The target is 5-methyltetrahydrofolate:corrinoid/iron-sulfur protein co-methyltransferase from Eubacteriales.

Target sequence: MIIIGEKINGAIPSVREAIAKKNADLIRQRAIAQTGAGAHYIDCAPSTAPSLEYDAMVWLIGLIQEVTDTPVSIDSPDAKLLARIIGEGRLQKPGMVNSVNEEGDKCETIFPLIAGTEWNVLGLTCDKEGIPAQVDKKLDIAKRIIDKAVKYGVALDHLHIDPCVMALSTMPSSMKDFEQCIVGIHEYAPEVKVTGAISNISYEMPARKYINANCMAYAIRAGLDSAIMDPCNVDMMSTIYACEALCMIDKGGRKYNRAYRKGLIGKQK

Starting nanobody, numbered sequentially along the chain: QLQLVESGGGLVQAGGSMRLSCAASRNIIQYLVGWHRQAPGKQRELVAKIFGTVANYADSVKGRFTISRDNTKNTVYLQMNSLKVEDTAVYYCAAGYILFESEYWGQGTQVTVSS

Predicted structure:
């Protein structure tokens, strides 16, 4: 499982305040913690007003790269800002672009810049009408993004499709739909990675950790390749390692046993 | 940080229609957006919510109100038809980034339905 660490995002009140007040220590500490917990990418989302977003992104990228070699996922709805960050060489190594979709020209803006590189890119199954509710419409958008990746020469194993998991409180069929999207995307393009923000499933529900853990388990069994999540969430990490052992991804549970010995999973104090 | 600005409120006769707008300061495609209302002396209540293309409504407004969004304008709408005096309230737009349970609120817009 590829883990994209979600905890440097201005939508989080403490991070929003850190950006506004230039509290660099909080940002550095979160980058260190996410690397130590096993993140493969550190997501970097200013989530500011558009006029502040470029400066905040550059500031956050700088702080992350001061304290860890973990690749950065640059997260913005503004594809031109992301293209600018890539073109200015702000990252010390290829990262992840979070994200493109089928609204406007985002794929046409980003894919030429990353084709032939080690950059990964996240594609959301949404367009100008928003996130569709229907599996077949999500799959149609995914196919369009995949076909554009082929057209521009983006390696399909660098593309992560996010079928935009909906909350059960909004869409009762959400888990079944998510599984069908995972399978359907892999049937269309076996090399493409499928990803998701798993905790979305339990929004507005009590005791969310139980639903989140089972959603992750069903998703891994269906073929989930990466996840945007808190790598410091021991319950979720424990679920991932357990499910990978059960699904024979981690044959013999060697990674599971090692993660326990390192204190990465199991109950922590 | 996300800022939300409501508009479109005012005075309307019972049986009339009105459309409220909630303009967001940035892209809200991954947000759950809702309209809430608070009548004098009452608790604030959810009226409608939308995530992606999926909408949910309070029973008191179902069939009369429609929530919609235009993601190219970062705007969510509440179309209110067949208005009743009981719909008189301050209407608030709220957006939640569901991954982190972060909520943002507008300042509200007054809707007054006269008999």
């Amino acid at each position: 499982m590829i883990i994209i660490g979600e905890k440097i995002n201005g939508a989080i009140p403490s991070v929003r305040e850190a950006i506004a007040k230039k509290n660099a220590d909080l940002i550095r500490q979160r980058a260190i913690a996410q690397t130590g917990a096993g993140a493969h990418y550190i997501d970097c989302a200013p989530s500011t007003a558009p006029s502040l977003e470029y400066d905040a992104m550059v500031w956050l990228i700088g702080l992350i790269q001061e304290v860890t070699d973990t690749p950065v996922s640059i997260d913005s709805p503004d594809a031109k800002l992301l293209a600018r960050i890539i073109g200015e060489g702000r990252l010390q190594k290829p990262g992840m672009v979070n994200s493109v979709n089928e609204e406007g020209d985002k794929c046409e803006t980003i894919f030429p810049l990353i084709a032939g590189t080690e950059w990964n890119v996240l594609g959301l199954t949404c367009d100008k009408e928003g996130i569709p509710a229907q599996v077949d419409k999500k799959l149609d958008i995914a196919k369009r993004i995949i076909d554009k990746a082929v057209k521009y020469g983006v390696a399909l194993d660098h593309l992560h499709i996010d079928p935009c998991v909906m909350a059960l409180s909004t869409m009762p069929s959400s888990m079944k739909d998510f599984e069908q999207c995972i399978v359907g995307i892999h049937e269309y393009a076996p090399e493409v990675k499928v990803t998701g923000a798993i905790s979305n499933i339990s929004y507005e529900m009590p005791a969310r950790k139980y639903i989140n853990a089972n959603c992750m388990a069903y998703a891994i069994r269906a073929g989930l390749d990466s996840a945007i999540m808190d790598p410091c969430n021991v319950d979720m990490m424990s679920t991932i390692y357990a499910c990978e052992a059960l699904c024979m991804i981690d044959k013999g549970g060697r990674k599971y046993n090692r993660a326990y010995r390192k204190g990465l999973i199991g109950k922590q104090k | 940080q996300l800022q939300l600005v409501e508009s479109g409120g005012g005075l309307v006769q019972a049986g009339g229609s009105m459309r409220l707008s909630c303009a967001a300061s940035r892209n809200i495609i991954q947000y759950l957006v809702g309209w809430h209302r608070q009548a004098p002396g009452k608790q604030r209540e959810l009226v409608a919510k939308i995530f992606g293309t999926v909408a949910n409504y309070a029973d008191s407004v179902k069939g009369r109100f429609t929530i919609s969004r235009d993601n190219t304008k970062n705007t969510v709408y509440l179309q209110m038809n067949s208005l009743k005096v009981e719909d008189t309230a301050v209407y608030y737009c709220a957006a939640g980034y569901i991954l982190f349970e972060s909520e943002y609120w507008g300042q509200g817009t007054q809707v007054t339905v006269s008999s």

Every verdict on binding comes from a predicted interface, so structures and outcomes alike are computed, not measured.

## Mutant 1: Tyr31→Ile

The Tyr31→Ile mutant shows reduced predicted binding to the target. Tyr31, in the binder's CDR1 loop, has no steady target contact, yet with isoleucine there the nanobody cannot be placed with confidence. The contacts don't explain this, though the aromatic ring may help support the binding loops. The starting design remains the parent, the best design so far and the base for the next change.

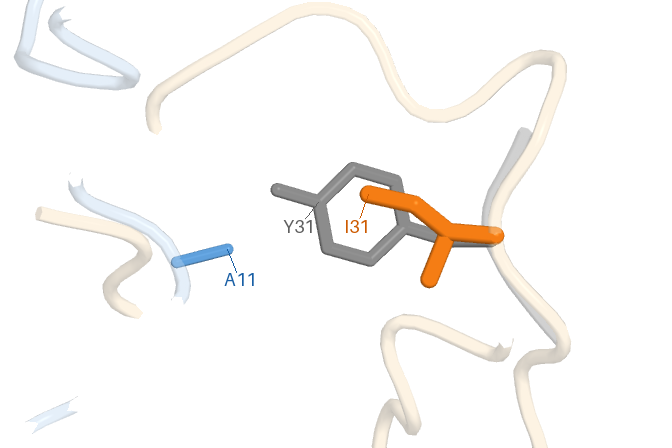
Tyr31→Ile and target Ala11, with the old side chain in gray, the new one in orange and the target in blue. These views use one predicted model apiece and draw its polar contacts as dashes; the discussion ignores those that don't recur across predictions.

## Mutant 2: Leu99→Ile

Adding Leu99→Ile to the binder is expected to leave binding about the same. In CDR3, leucine rests against target Glu6, while isoleucine meets target Ala197 instead. Elsewhere, binder Ile29 gains contact with target Gly130, but the binder's Gln1 and Arg26 lose hydrogen bonds to the target backbone. Trading one greasy side chain for another brings no clear benefit, and the parent stays.

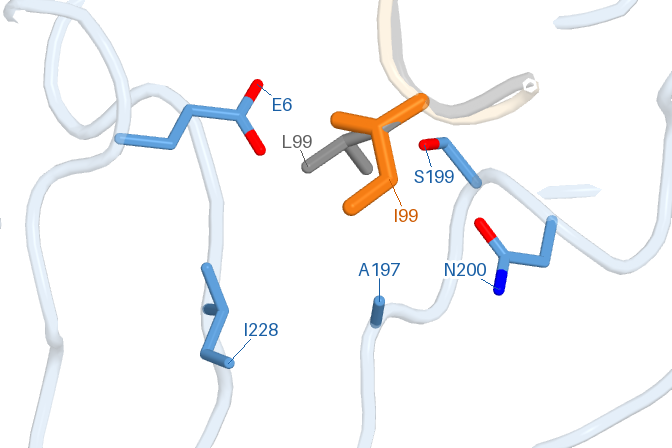
Leu99→Ile with target Glu6, Ala197, Ser199, Asn200 and Ile228.

## Mutant 3: Leu99→Ser

The binder with Leu99→Ser is a stronger predicted hit than the parent. Serine gives up leucine's contact with target Glu6 and forms a hydrogen bond with target Asn200. With an acid and an amide nearby, this spot plausibly prefers a polar partner to either hydrocarbon tried. Ser99 is carried forward.

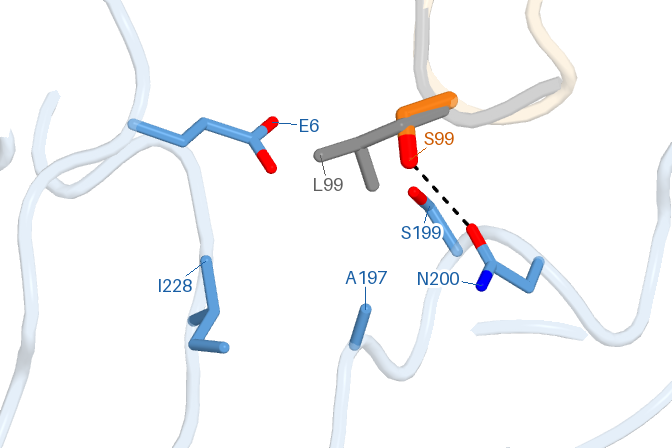
Leu99→Ser with target Glu6, Ala197, Ser199, Asn200 and Ile228.

## Mutant 4: Asn56→Ser

The Asn56→Ser mutant shows sharply reduced binding in the prediction. Asn56, in CDR2, only grazes target Ser169 and Thr170, but the serine version has no reliable binding pose. So faint a contact hardly accounts for so large a loss; perhaps the asparagine helps hold its own loop in shape. The change is dropped.

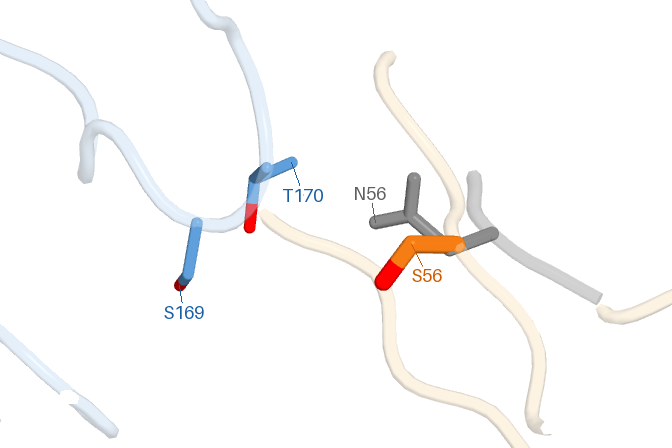
Asn56→Ser with target Ser169 and Thr170.

## Mutant 5: Tyr97→Leu

Putting Tyr97→Leu into the binder is predicted to weaken binding. Both side chains lie against target Ala11 from CDR3, and the mutant even adds contacts elsewhere, including binder Gln30 against target Leu124. The contacts therefore leave the loss unexplained. A flat ring may fit this space better than a branched chain, and the parent keeps its tyrosine.

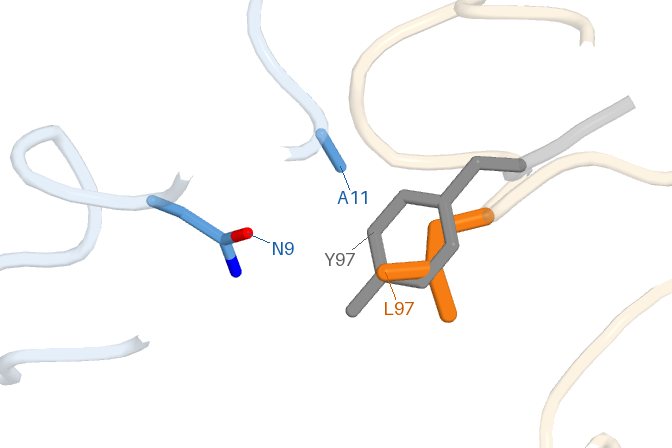
Tyr97→Leu with target Asn9 and Ala11.

## Mutant 6: Ile98→Tyr

With Ile98→Tyr, the binder is predicted to be a comparable hit to the parent. Isoleucine at this CDR3 position nestles against target Asn200 and Tyr203. Tyrosine keeps both, reaches target Ala167, and adds a hydrogen bond to target Thr170 and a backbone hydrogen bond to target Arg208. Polar groups must shed water to form such bonds, which may be why the extra contacts bring no clear gain. Ile98 stays.

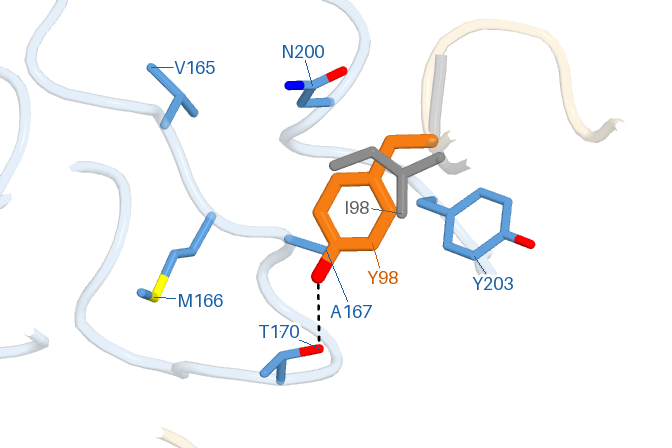
Ile98→Tyr with target residues including Ala167, Thr170, Asn200 and Tyr203.

## Mutant 7: Phe100→Pro

The Phe100→Pro mutant shows weaker computed binding. In the parent, this CDR3 ring sits among target Glu6, Asn9, Ala11 and Ile12; with proline, the nanobody's placement becomes uncertain. Proline both removes a broad packing surface and restricts the backbone, and either effect could be responsible. Phe100 is kept.

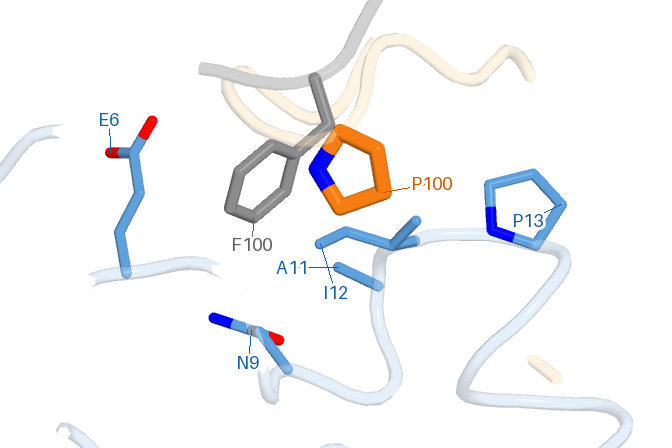
Phe100→Pro, laid onto the parent's pose, with target Glu6, Asn9, Ala11, Ile12 and Pro13.

## Mutant 8: Glu101→Asp

Adding Glu101→Asp should make little difference to predicted binding. Glu101 in CDR3 lies along target Arg208 and forms a salt bridge with it. Aspartate, one carbon shorter, loses the packing but keeps the bridge, which suggests that the charge pairing matters more than the length here. The parent is unchanged.

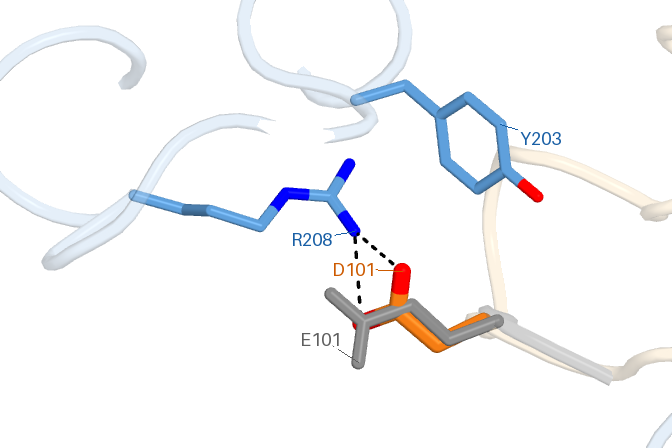
Glu101→Asp with target Tyr203 and Arg208.

## Mutant 9: Gly96→Val

The binder carrying Gly96→Val comes out as a stronger predicted hit than the parent. Glycine, near the start of CDR3, has no side chain and scarcely reaches target Tyr203. Valine presses against that tyrosine, probably filling a gap and perhaps stiffening the loop as well.

Other contacts shift too: binder Gln1 now touches target Arg16 and Thr48, and binder Tyr104 moves its hydrogen bond from target Arg16 to the backbone of target Ala11. Val96 joins Ser99 in the new parent.

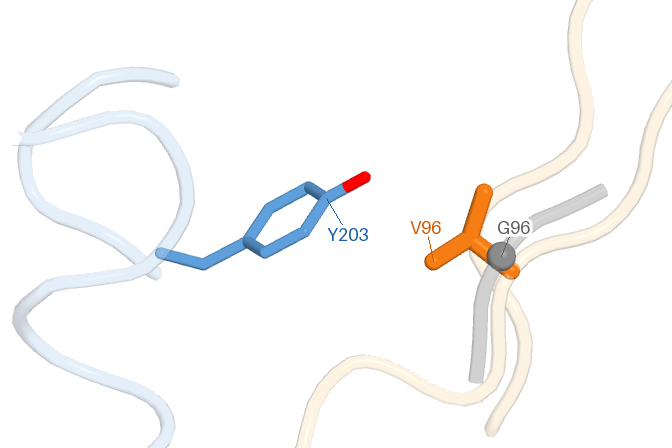
Gly96→Val with target Tyr203.

## Mutant 10: Tyr97→Phe

The Tyr97→Phe mutant shows essentially unchanged predicted binding. Phenylalanine lacks tyrosine's hydroxyl but covers target Ala11 just the same. Set beside the loss with leucine, this suggests that the ring is the useful part and the hydroxyl is dispensable. With no clear gain, the parent stays as it is.

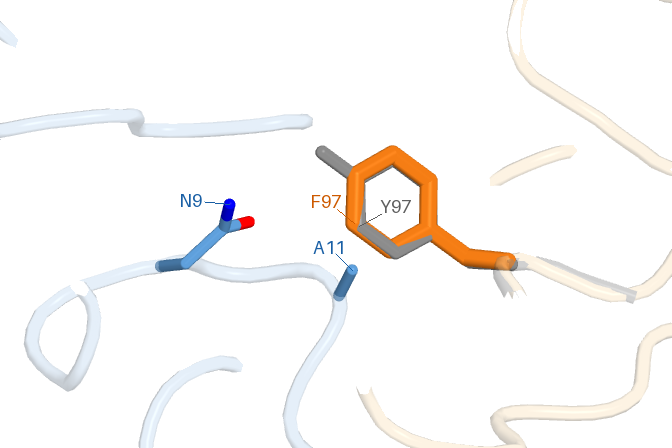
Tyr97→Phe with target Asn9 and Ala11.

## Mutant 11: Ile29→Phe and Glu101→Asp

Adding Ile29→Phe and Glu101→Asp together is expected to make binding much weaker. In CDR1, Ile29 touches target Cys126, and the larger phenylalanine also reaches target Ile131. In CDR3, Asp101 keeps contact with target Tyr203 but loses both the packing and the salt bridge with target Arg208.

Aspartate alone keeps that bridge in mutant 8, so the bulky ring may be nudging the binder out of position. However, mutant 8 lacks Val96, and Ile29→Phe is not tested by itself, so neither change can take the blame alone. Both are dropped.

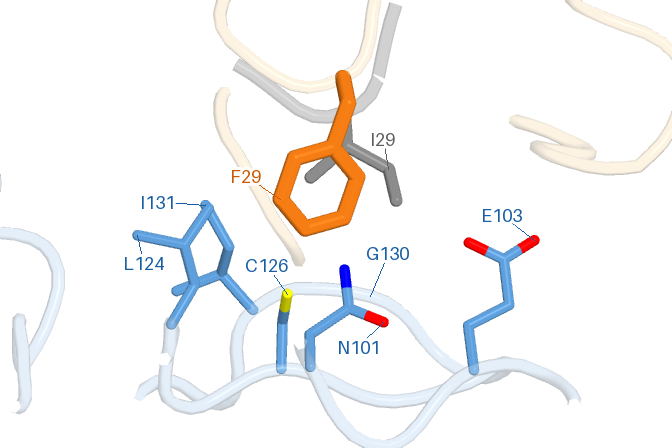
Ile29→Phe with target residues including Leu124, Cys126, Gly130 and Ile131.

## Mutant 12: Tyr97→Phe and Ser99→Arg

The binder with Tyr97→Phe and Ser99→Arg is a stronger hit than the parent in the prediction. Phe97 sits on target Ala11 as tyrosine does. Arg99 trades serine's hydrogen bond to target Asn200 for a salt bridge with target Glu6, while also lying against that glutamate and target Ile228.

Since Tyr97→Phe alone makes no clear difference to this same parent, arginine is the likely source of the gain. Its positive tip answers an acid that the original leucine could only lean on. Both changes are carried forward alongside Val96.

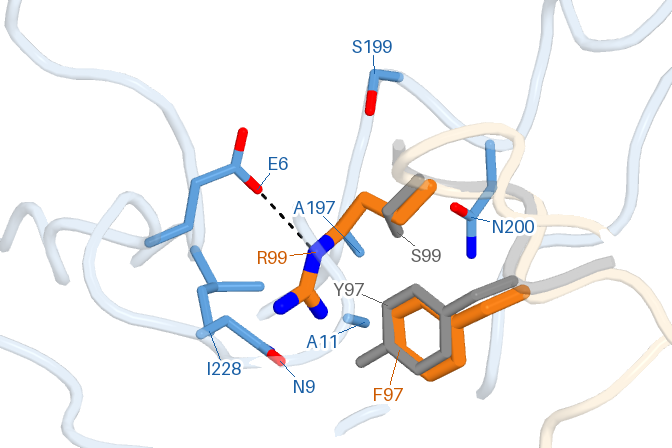
Tyr97→Phe and Ser99→Arg with target residues including Glu6, Ala11, Asn200 and Ile228.

## Mutant 13: Ile98→Val

The Ile98→Val mutant shows about the same modelled binding as the parent. Valine is one carbon smaller but still contacts target Asn200 and Tyr203, while binder Phe51 exchanges a contact with target Ile131 for one with target Thr170. The extra carbon seems to contribute little, and the parent retains Ile98.

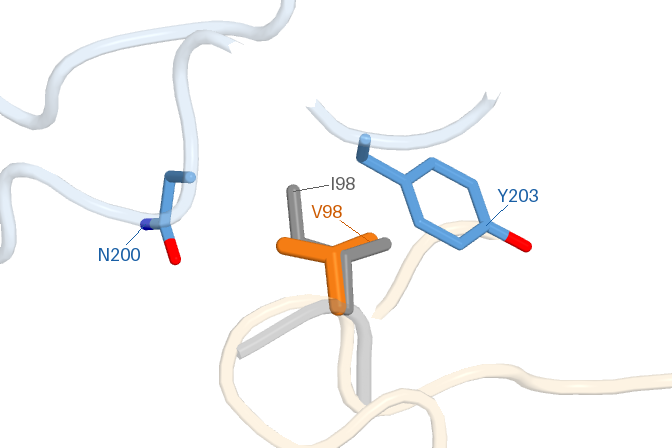
Ile98→Val with target Asn200 and Tyr203.

## Mutant 14: Val96→Gly

Introducing Val96→Gly is predicted to make binding weaker. Going back to glycine reduces the packing against target Tyr203 to a glancing touch, with no other contacts gained or lost. This mirrors mutant 9 and indicates that valine still helps with Phe97 and Arg99 in place. Val96 stays.

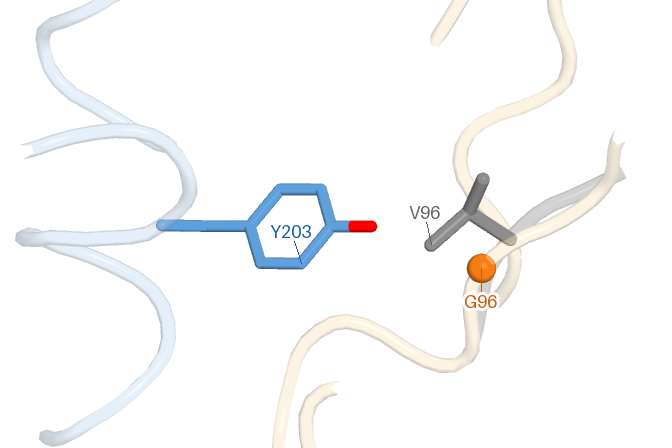
Val96→Gly with target Tyr203.

## Mutant 15: Phe100→Arg

With Phe100→Arg, the binder is a far weaker predicted hit than the parent. Arginine forms salt bridges with target Asp43 and Asp75 and still touches target Asn9, but it gives up the ring's contacts with target Glu6, Ala11 and Ile12. In CDR1, binder Arg26 loses its hold on target Ser47, and binder Asn27 leaves target Pro77.

The new charge pairs apparently cannot repay the lost packing and the cost of drawing charged groups out of water. The parent keeps Phe100.

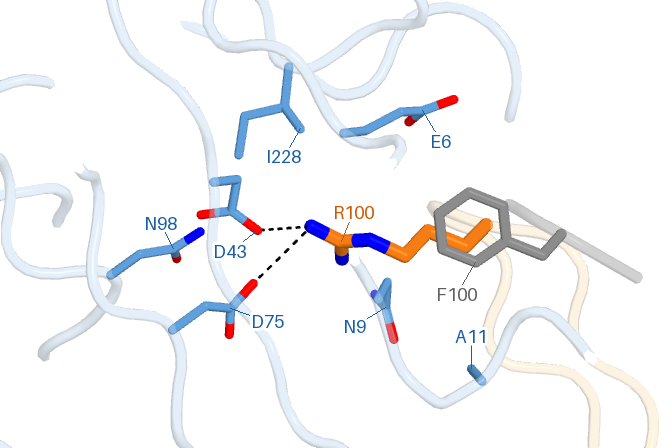
Phe100→Arg with target residues including Glu6, Asn9, Ala11, Asp43 and Asp75.

## Mutant 16: Ile98→Leu

Adding Ile98→Leu is expected to leave binding much as it is. Leucine holds on to target Tyr203 but loses target Asn200. Next door, binder Arg99 picks up a backbone hydrogen bond to that asparagine and a contact with target Ala197, which may compensate. The change is not adopted.

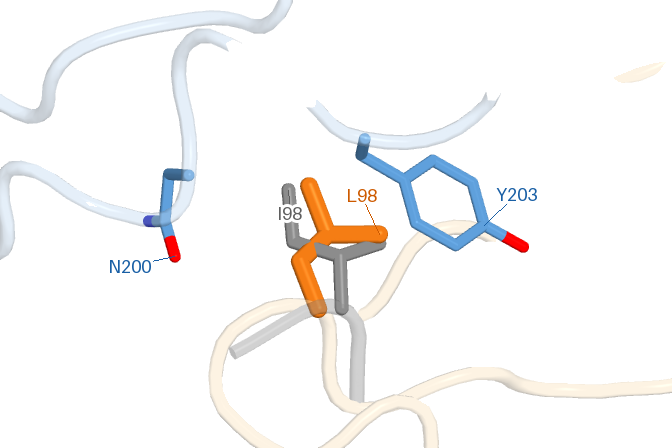
Ile98→Leu with target Asn200 and Tyr203.

## The final design and what the target wants

The best design is mutant 12, which differs from the start by Gly96→Val, Tyr97→Phe and Leu99→Arg. Its predicted binding is far better than the starting nanobody's, although confidence in the modelled interface is only moderate.

Final sequence: QLQLVESGGGLVQAGGSMRLSCAASRNIIQYLVGWHRQAPGKQRELVAKIFGTVANYADSVKGRFTISRDNTKNTVYLQMNSLKVEDTAVYYCAAVFIRFESEYWGQGTQVTVSS

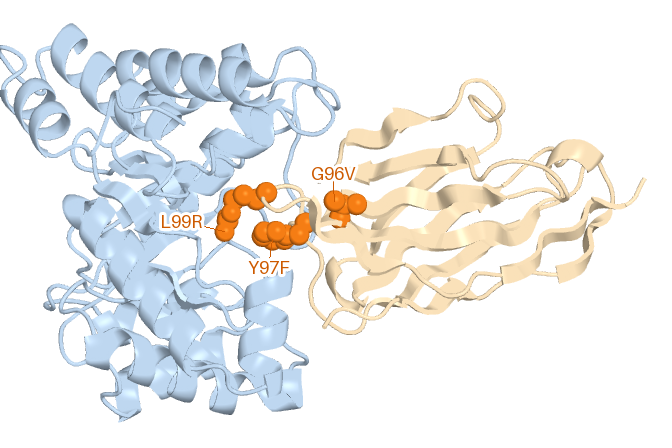
The final complex, with the target in pale blue, the binder in pale orange and the side chains that differ from the start as orange spheres.

The predictions favor a CDR3 that combines hydrophobic packing with well-placed charges. On the binder, that means valine at 96 against target Tyr203, an aromatic ring at 97 over target Ala11, and phenylalanine at 100 among target Glu6, Asn9, Ala11 and Ile12. Binder position 99 does better with a polar side chain, and best among those tried with arginine paired to target Glu6. Position 101 appears to want an acid that reaches target Arg208. Position 98 is forgiving: isoleucine, valine, leucine and tyrosine all meet target Tyr203 and fare similarly.

CDR2 supplies further modelled contacts that no mutant tests directly. Binder Lys49 pairs with target Glu204, binder Thr53 hydrogen-bonds to the target backbone at Ile131 and Ala133, and binder Phe51 and Val54 cover a largely hydrophobic patch around target Met166.

The predictions disfavor glycine at binder position 96, leucine at 97, proline or arginine at 100, and Ile29→Phe combined with Glu101→Asp. They also favor keeping the binder's Tyr31 and Asn56, which hardly touch the target yet lose predicted binding with the replacements tried.